Mutating a Minibinder Against an Acetyltransferase

The target is an acetyltransferase from Anaerococcus hydrogenalis.

Target sequence, possibly a single domain of the protein: MDCAKVEIGDNVFIGPNATISTAGHPLDYKKRNQGLEYAYKIKIGNNVWIGANVVINPGVKIGDNTVIGSGSVVTKDIKENSLAFGNPCRVYREI

Starting binder sequence: FEVFPVDDRTRVLRFRLSGGGYLQIVITRRSDDDDDDGSASFTLNAAFVSSRKQLRPFNAASGRMPDYRDLTPEQRAVLNRAYRAAGELISSQ

In silico complex, binder last:
Amino acid sequence: MDCAKVEIGDNVFIGPNATISTAGHPLDYKKRNQGLEYAYKIKIGNNVWIGANVVINPGVKIGDNTVIGSGSVVTKDIKENSLAFGNPCRVYREI
Amino acid sequence: FEVFPVDDRTRVLRFRLSGGGYLQIVITRRSDDDDDDGSASFTLNAAFVSSRKQLRPFNAASGRMPDYRDLTPEQRAVLNRAYRAAGELISSQ
Repeated sequence: MDCAKVEIGDNVFIGPNATISTAGHPLDYKKRNQGLEYAYKIKIGNNVWIGANVVINPGVKIGDNTVIGSGSVVTKDIKENSLAFGNPCRVYREI
Repeated sequence: FEVFPVDDRTRVLRFRLSGGGYLQIVITRRSDDDDDDGSASFTLNAAFVSSRKQLRPFNAASGRMPDYRDLTPEQRAVLNRAYRAAGELISSQ
């Protein structure tokens, strides 16, 4: 059984109802019809503040010293020192 | 810390505090699929529970989460231990 690894660093705060998704299905229908799925590591760095009702998709890495606004859907990596929010989550500015 | 399997989808982790009370983190698998495949999603909810009002081990609604800035050093440390334990639990699913 191959399970995705979830790593969470130091000094992290996660608001209520955060959702961590560790597995997904391929977009390629041939692979999906074979019952294939994939799991990608999720990494949350150090000094990260995640708001309420945030969804983190498979394979996402959130860099150190980053704030994710409540209600965000994080579909791609977020570079360190970021204030990011939205669906899809986008970096608003550096912090 | 202690692990309580509430049901097929829900685990509660409980971490003692030195002054009494607990940190609880409730981890719920949020999938409509019972088996096999599909996306595996997990919801996390952490709360501090006072020793004076400890009613049942599985009642996630009985705790409180202080403002981030009001957490004591011990509360921060325990919370981080809890998040790491949650990550390991999710990874083993």

None of these binders has been made or tested; their structures and binding effects are all predictions.

1. Do the binder mutations Arg30Ser, Tyr83Leu and Gln93Tyr help or harm? Arg30 hydrogen-bonds to target Thr19 and Gln93 grazes target Cys3, while Tyr83, on the binder's helix, lies against target Ile8, Val12, Phe13 and Ile14 and bonds to the Ile14 backbone. They harm predicted binding, so the starting design remains the parent sequence, on which the next step builds. Ser30 and Tyr93 make no lasting contact, and Leu83 loses Phe13 and the backbone bond. Any of these losses could contribute.

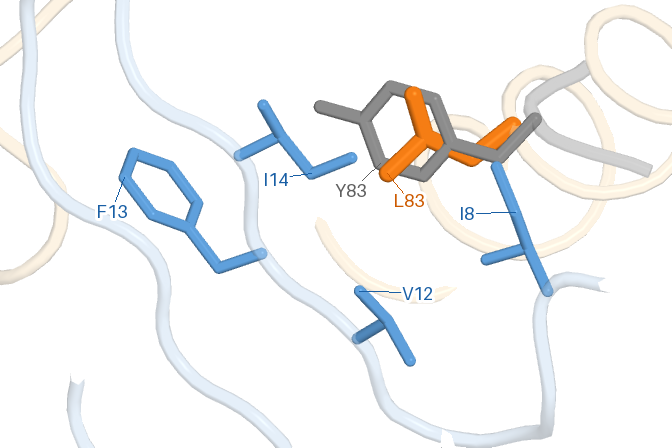
Tyr83Leu, with the old side chain in gray, the new one in orange, and target Ile8, Val12, Phe13 and Ile14 in blue. Dashes in these pictures mark polar contacts in a single prediction; only those that persist from model to model count as bonds in the text.

2. Does binding go up, go down or stay flat when Arg30Ser, at the Thr19 contact, comes with Ile90Val, which shortens a helix residue resting on target Val6? Down, in the prediction, and both are dropped. Val90 still reaches Val6, but the bond to target Thr19 disappears again. That shared loss is suggestive, though the smaller side chain at 90 may also matter.

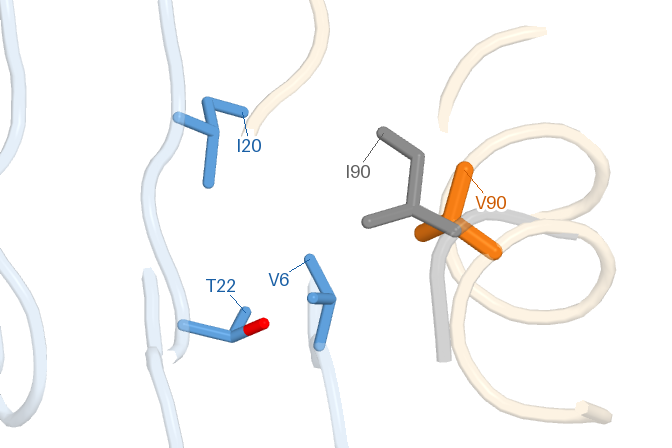
Ile90Val beside target Val6, Ile20 and Thr22.

3. Met65His changes a binder loop residue touching target Phe13, and Tyr83Asn removes the ring spanning target Ile8 and Val12 through Ile14. Does this variant retain, exceed or fall short of the parent sequence's binding? It roughly retains it, as modelled, and is not adopted. His65 meets target Trp49, Asn83 touches target Ile8 and bonds to the Val12 backbone, and binder Phe58 picks up target Phe13. These new contacts may offset the missing ring.

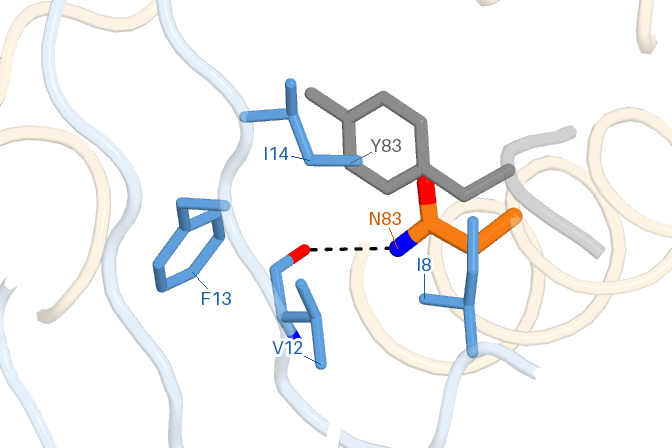
Tyr83Asn with target Ile8, Val12, Phe13 and Ile14.

4. On the binder's helix, Leu79 touches target Phe13 and Ile90 touches target Val6. Do the conservative mutations Leu79Val and Ile90Leu help or harm? They harm computed binding and are discarded. Leu90 stays on Val6, but Val79 loses Phe13 and only brushes target Val12. Valine is hydrophobic too, yet probably too short to reach the ring.

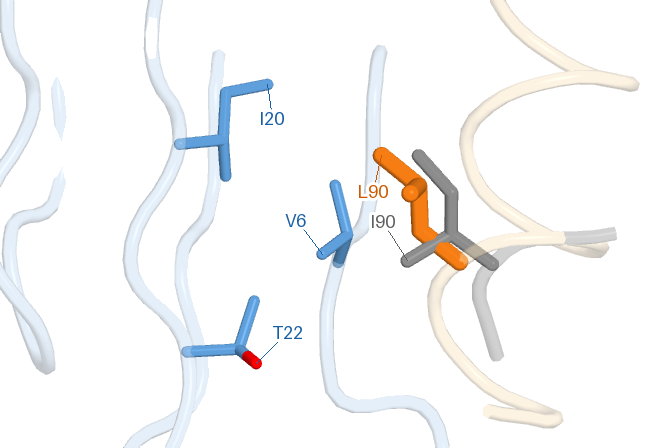
Ile90Leu near target Val6, Ile20 and Thr22.

5. Up, down or flat for Thr28Arg with Arg84Lys? Thr28 sits on a binder strand without a stable target contact, while Arg84, on the helix, forms a salt bridge with target Asp10. Predicted binding goes up, and both mutations enter the parent sequence. Lys84 keeps the bridge and also nestles against Asp10, Arg28 finds no partner, and binder Thr43 leaves target Asn17. Lysine may fit the acidic loop better, but its effect cannot be separated from that of Arg28.

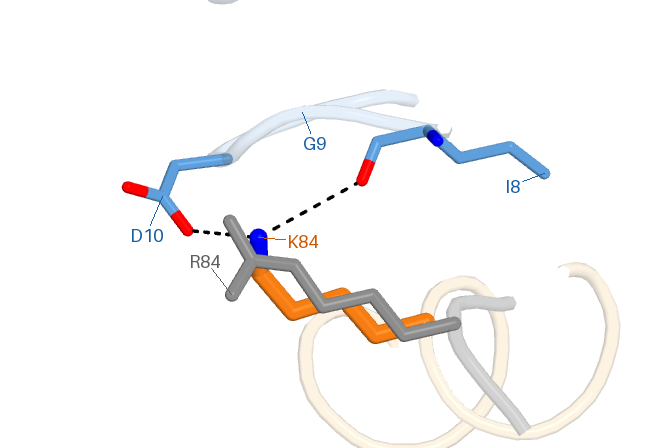
Arg84Lys with target Ile8, Gly9 and Asp10.

6. Binder loop residues Met65 and Tyr68 both touch target Phe13, and Tyr68 also reaches target Trp49. With Met65His and Tyr68Arg, does binding match, exceed or fall short of the parent sequence's? It is predicted to fall short, so neither stays. Arg68 keeps only Phe13, His65 has no stable contact, and binder Leu71 loses Phe13. Binder Ser91 also loosens from target Ala4 and Lys5, although Lys84 gains target Gly9. The aromatic patch probably prefers a less polar covering.

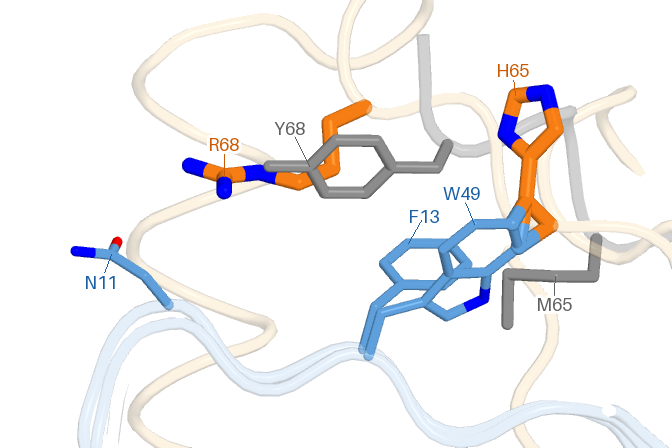
Tyr68Arg and Met65His near target Asn11, Phe13 and Trp49.

7. Do Ser39Asn and Leu44Val, on the binder strand that pairs with the target, help or harm? Ser39 skims target Ala23, His25 and Glu37; Leu44 makes backbone bonds with target Asn17 and Ala18 and leans on Ile20. Neither, really, by prediction, and the parent sequence stands. Asn39 remains peripheral, and Val44 keeps only the Ala18 bond. The contacts do not explain why those losses cost so little.

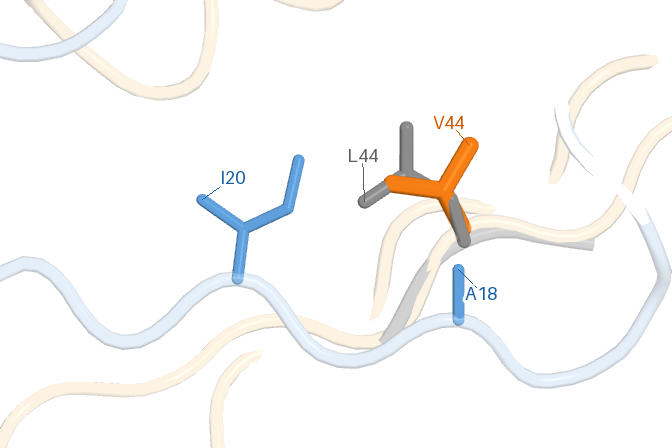
Leu44Val beside target Ala18 and Ile20.

8. Which way does binding move with Asp37Ala and Phe42Asp? Binder Asp37, in a loop, grazes target Glu37, and Phe42 pairs its backbone with target Ile20. The computed direction is down, and the pair is rejected. Both contacts persist, but binder Ser91 loses target Ala4 and its bond to the Lys5 backbone. One plausible cost is placing a charge near the hydrophobic Ile20, especially as aspartate is a poor strand former.

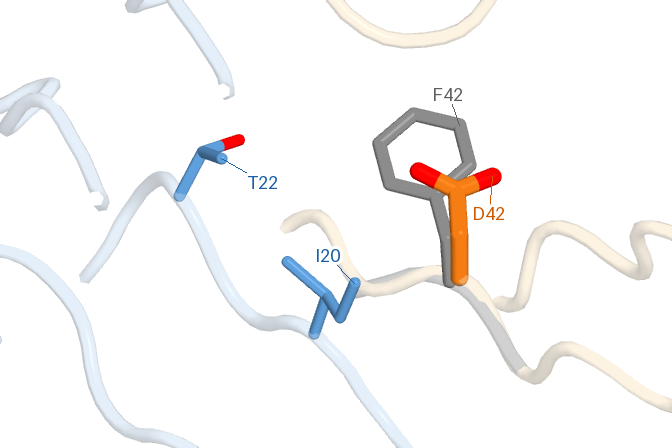
Phe42Asp with target Ile20 and Thr22.

9. Ser41Leu enlarges a strand residue lightly touching target Thr19, Ile20 and Ser21, while Tyr68Phe takes the hydroxyl off the ring against target Phe13 and Trp49. Does the variant equal, beat or trail the parent sequence? It about equals it in predicted binding and is set aside. Leu41 settles on Thr19 and Ser21, but binder Leu44 loses target Asn17 and Ile20, perhaps cancelling the gain. Phe68 keeps both aromatic partners, suggesting that the hydroxyl is dispensable.

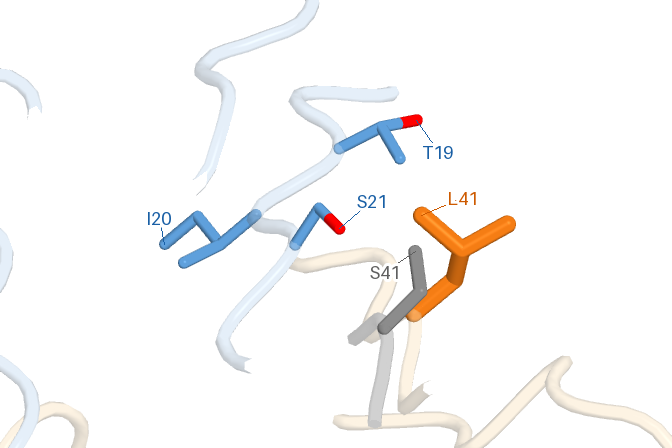
Ser41Leu alongside target Thr19, Ile20 and Ser21.

10. Does it help or harm to make Ser41Gly, at that same light contact, together with Tyr83Glu, where the ring covers target Ile8, Val12, Phe13 and Ile14? It harms predicted binding greatly, and neither is kept. The variant cannot be placed reliably on the target, so its contacts are unknown. Burying a carboxylate among hydrophobic residues is probably costly, and glycine may also make the strand too flexible.

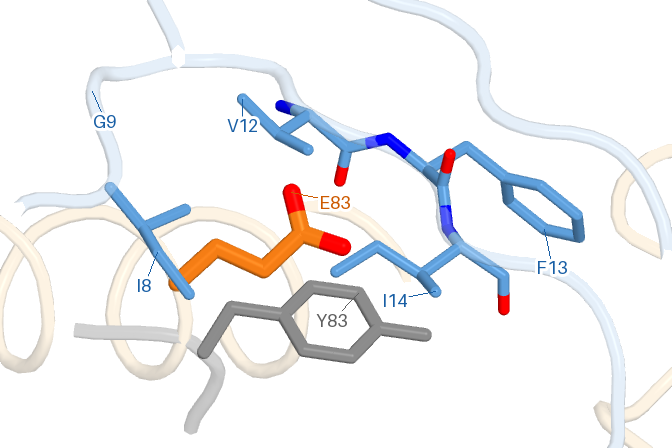
Tyr83Glu, overlaid on the parent sequence's pose, with target Ile8, Val12, Phe13 and Ile14.

11. Binder Lys84 bridges to target Asp10, and Ile90 rests on target Val6. Is binding up, down or flat after Lys84Asn and Ile90Met? Down, as modelled, leaving the parent sequence unchanged. Asn84 offers Asp10 a neutral hydrogen bond. Met90 adds target Ile20, but binder Leu44 loses Ile20 and Asn17, and Tyr83 loses target Ile8. The missing charge may matter, and methionine may crowd its neighbours.

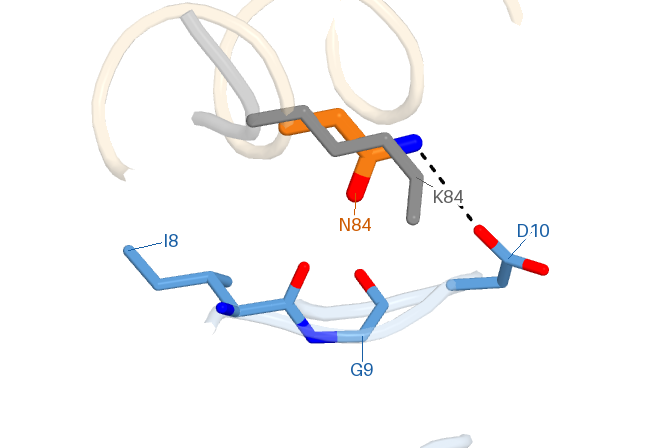
Lys84Asn near target Ile8, Gly9 and Asp10.

12. Do Arg28Thr, Gly38Asp and Ser91Arg leave binding level with, above or below the parent sequence's? Arg28 has no regular partner, the Gly38 backbone bonds to target His25, and Ser91 fits against target Ala4 and Lys5 while bonding to the Lys5 and Val6 backbones. Below, the prediction says, and all are dropped. Thr28 stays unengaged, while Asp38 and Arg91 make only glancing contacts. Their lost hydrogen bonds may outweigh the return of binder Thr43 to target Asn17 and of Asn80 to target Val12.

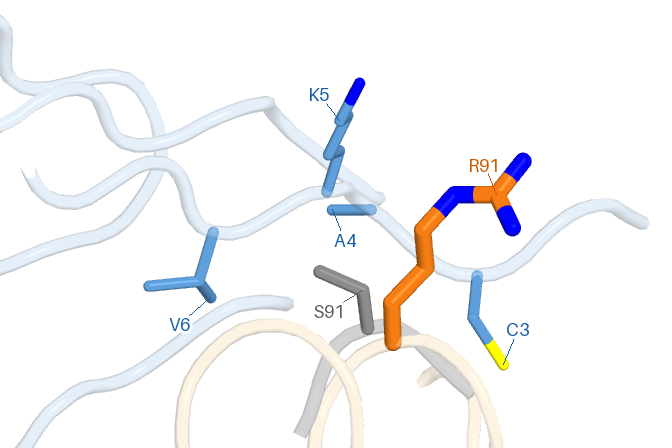
Ser91Arg with target Cys3, Ala4, Lys5 and Val6.

13. Do Gly21Thr and Gly87Ala help or harm? Gly21 lies in a binder strand with no lasting target contact, and Gly87, in the helix, only just reaches target Val6 and Ile8. They help predicted binding, and both join the parent sequence. Ala87 now sits against Val6 and Ile8, Thr21 remains unengaged, and binder Lys84 lies less closely on target Asp10 but keeps its salt bridge. The new methyl probably fills a gap, and replacing either glycine could steady the fold.

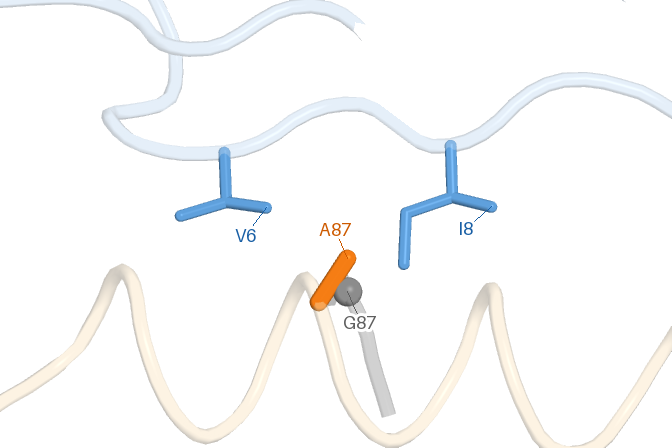
Gly87Ala beside target Val6 and Ile8.

14. Up, down or flat for Phe42Tyr, Ser51Asp and Met65Leu? Phe42 pairs with the backbone of target Ile20, loop residue Ser51 has no stable contact, and Met65 touches target Phe13. Computed binding goes up, and all three are carried forward. Contacts at 42 and 51 are unchanged, but Leu65 spreads across target Phe13, Gly15 and Pro16, and binder Asn80 closes on target Asn11 and Val12, bonding to the Val12 backbone. The broader packing is a plausible cause, though no single mutation can take the credit.

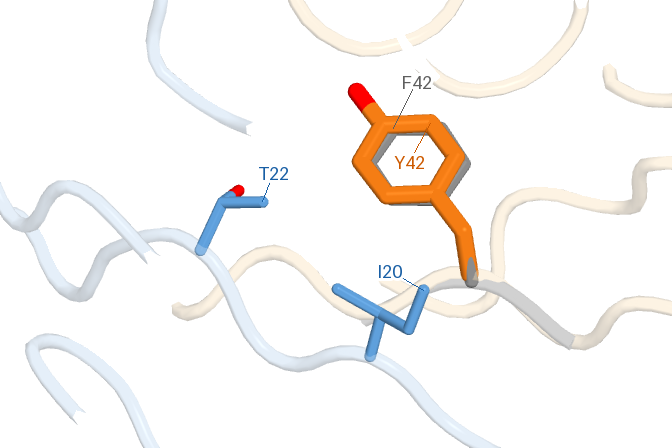
Phe42Tyr near target Ile20 and Thr22.

15. Does a variant with Asp36Phe, Asn80Leu and Ile90Leu retain, exceed or fall short of the parent sequence's binding? Loop residue Asp36 has no regular partner, Asn80 bonds to the backbones of target Asn11 and Val12, and Ile90 meets target Val6. It falls far short in the prediction and is discarded. Phe36 finds nothing, Leu90 keeps Val6, Leu80 touches only target Asp10, and binder Leu44 loses target Asn17 and Ile20. Leucine's side chain cannot replace the amide's hydrogen bonds, which likely explains part of the drop.

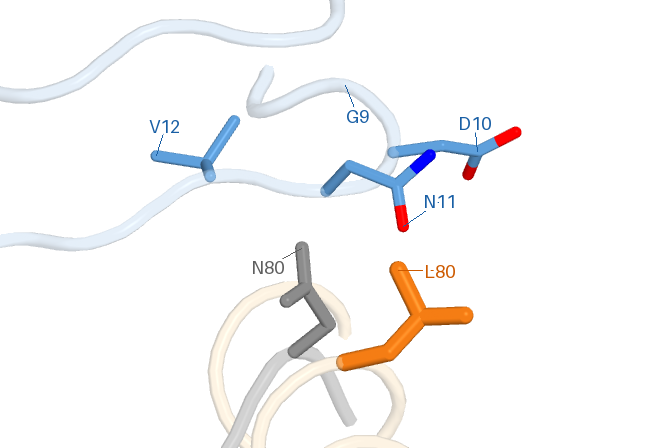
Asn80Leu with target Gly9, Asp10, Asn11 and Val12.

16. On the binder's pairing strand, Ala40 bonds backbone to backbone with target Thr22, and Asn45 bonds to the side chain and backbone of target Asn17. Do Ala40Leu and Asn45His help or harm? They harm modelled binding, and neither stays. Leu40 adds packing and a backbone bond at target Ala23, but His45 merely skims target Pro16 and Asn17, and binder Asn80 loosens from target Asn11 and Val12. The asparagine contacts seem worth more than the extended pairing.

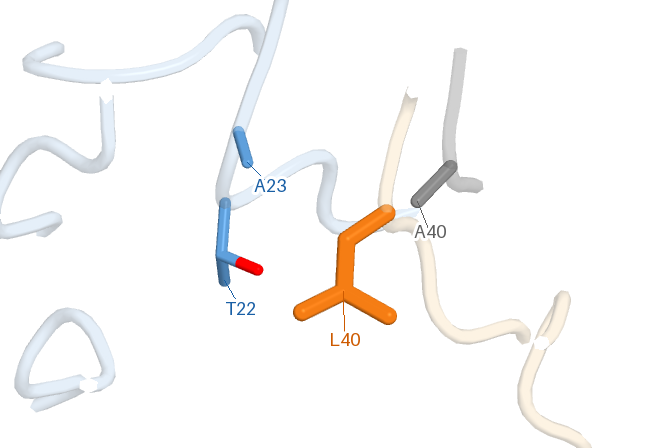
Ala40Leu beside target Thr22 and Ala23.

17. Does binding rise, fall or hold with Leu65Met, Leu79Val and Ile90Thr? Leu65 covers target Phe13, Gly15 and Pro16, Leu79 shares Phe13, and Ile90 touches target Val6. It is predicted to fall steeply, so the parent sequence stands. No trustworthy arrangement of the complex emerges from which to read contacts. Weakening several hydrophobic contacts at once may be more than the interface tolerates.

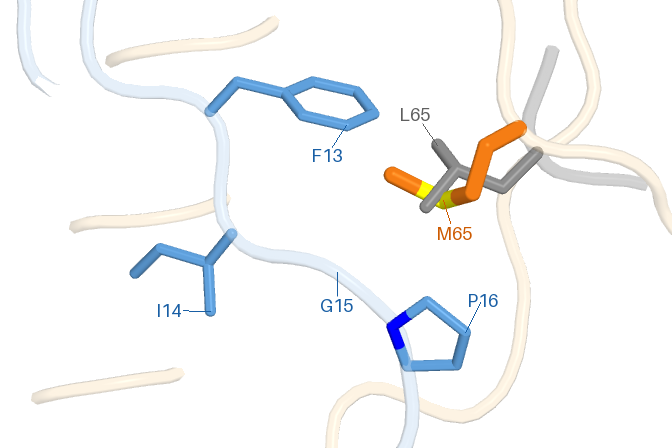
Leu65Met with target Phe13, Ile14, Gly15 and Pro16.

18. Leu65Tyr enlarges the binder residue over target Phe13, Gly15 and Pro16, and Asn80Gln lengthens the amide held against target Asn11 and Val12. Does the variant match, exceed or fall short of the parent sequence? It falls short in predicted binding and is not adopted. Tyr65 touches only Pro16, and Gln80 keeps its backbone bonds but no longer lies against Val12. Both side chains may be too large for a close fit.

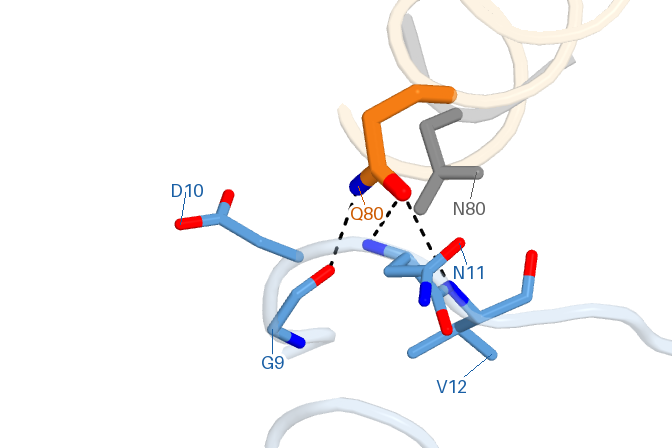
Asn80Gln near target Gly9, Asp10, Asn11 and Val12.

The best design comes from step 14 and is predicted to bind far better than the start. It carries Gly21Thr, Thr28Arg, Phe42Tyr, Ser51Asp, Met65Leu, Arg84Lys and Gly87Ala.

Final binder sequence: FEVFPVDDRTRVLRFRLSGGTYLQIVIRRRSDDDDDDGSASYTLNAAFVSDRKQLRPFNAASGRLPDYRDLTPEQRAVLNRAYKAAAELISSQ

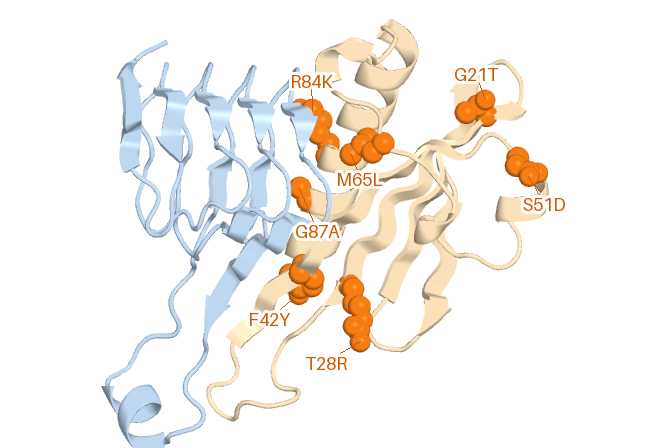
The final complex, with the target in pale blue, the binder in pale orange, and side chains that differ from the start as orange spheres.

So what does this target want? The predictions favor a binder strand, positions 40 to 45, that pairs with the backbone of target Asn17, Ala18, Ile20 and Thr22, with an aromatic residue at 42 and asparagine at 45. They favor a hydrophobic covering for target Phe13, supplied by leucines at binder positions 65, 71 and 79 and a ring at 68. Along the binder's helix, Tyr83 spans target Ile8 and Val12 through Ile14, Ala87 fits against target Val6 and Ile8, and Ile90 shares Val6. Polar binder residues secure the edges: Asn80 and Ser91 bond to the target's backbone, and Lys84 supplies a positive charge for target Asp10.

The predictions disfavor variants that put an acid at binder position 42 or 83, put arginine at 68 or 91, shorten Leu79, remove the charge at 84, or replace Arg30, Asn45, Asn80 or Ile90. Because every mutation comes in company, each of these preferences is an inference. Together they point toward hydrophobic side chains sized to fit closely while leaving the surrounding hydrogen bonds intact.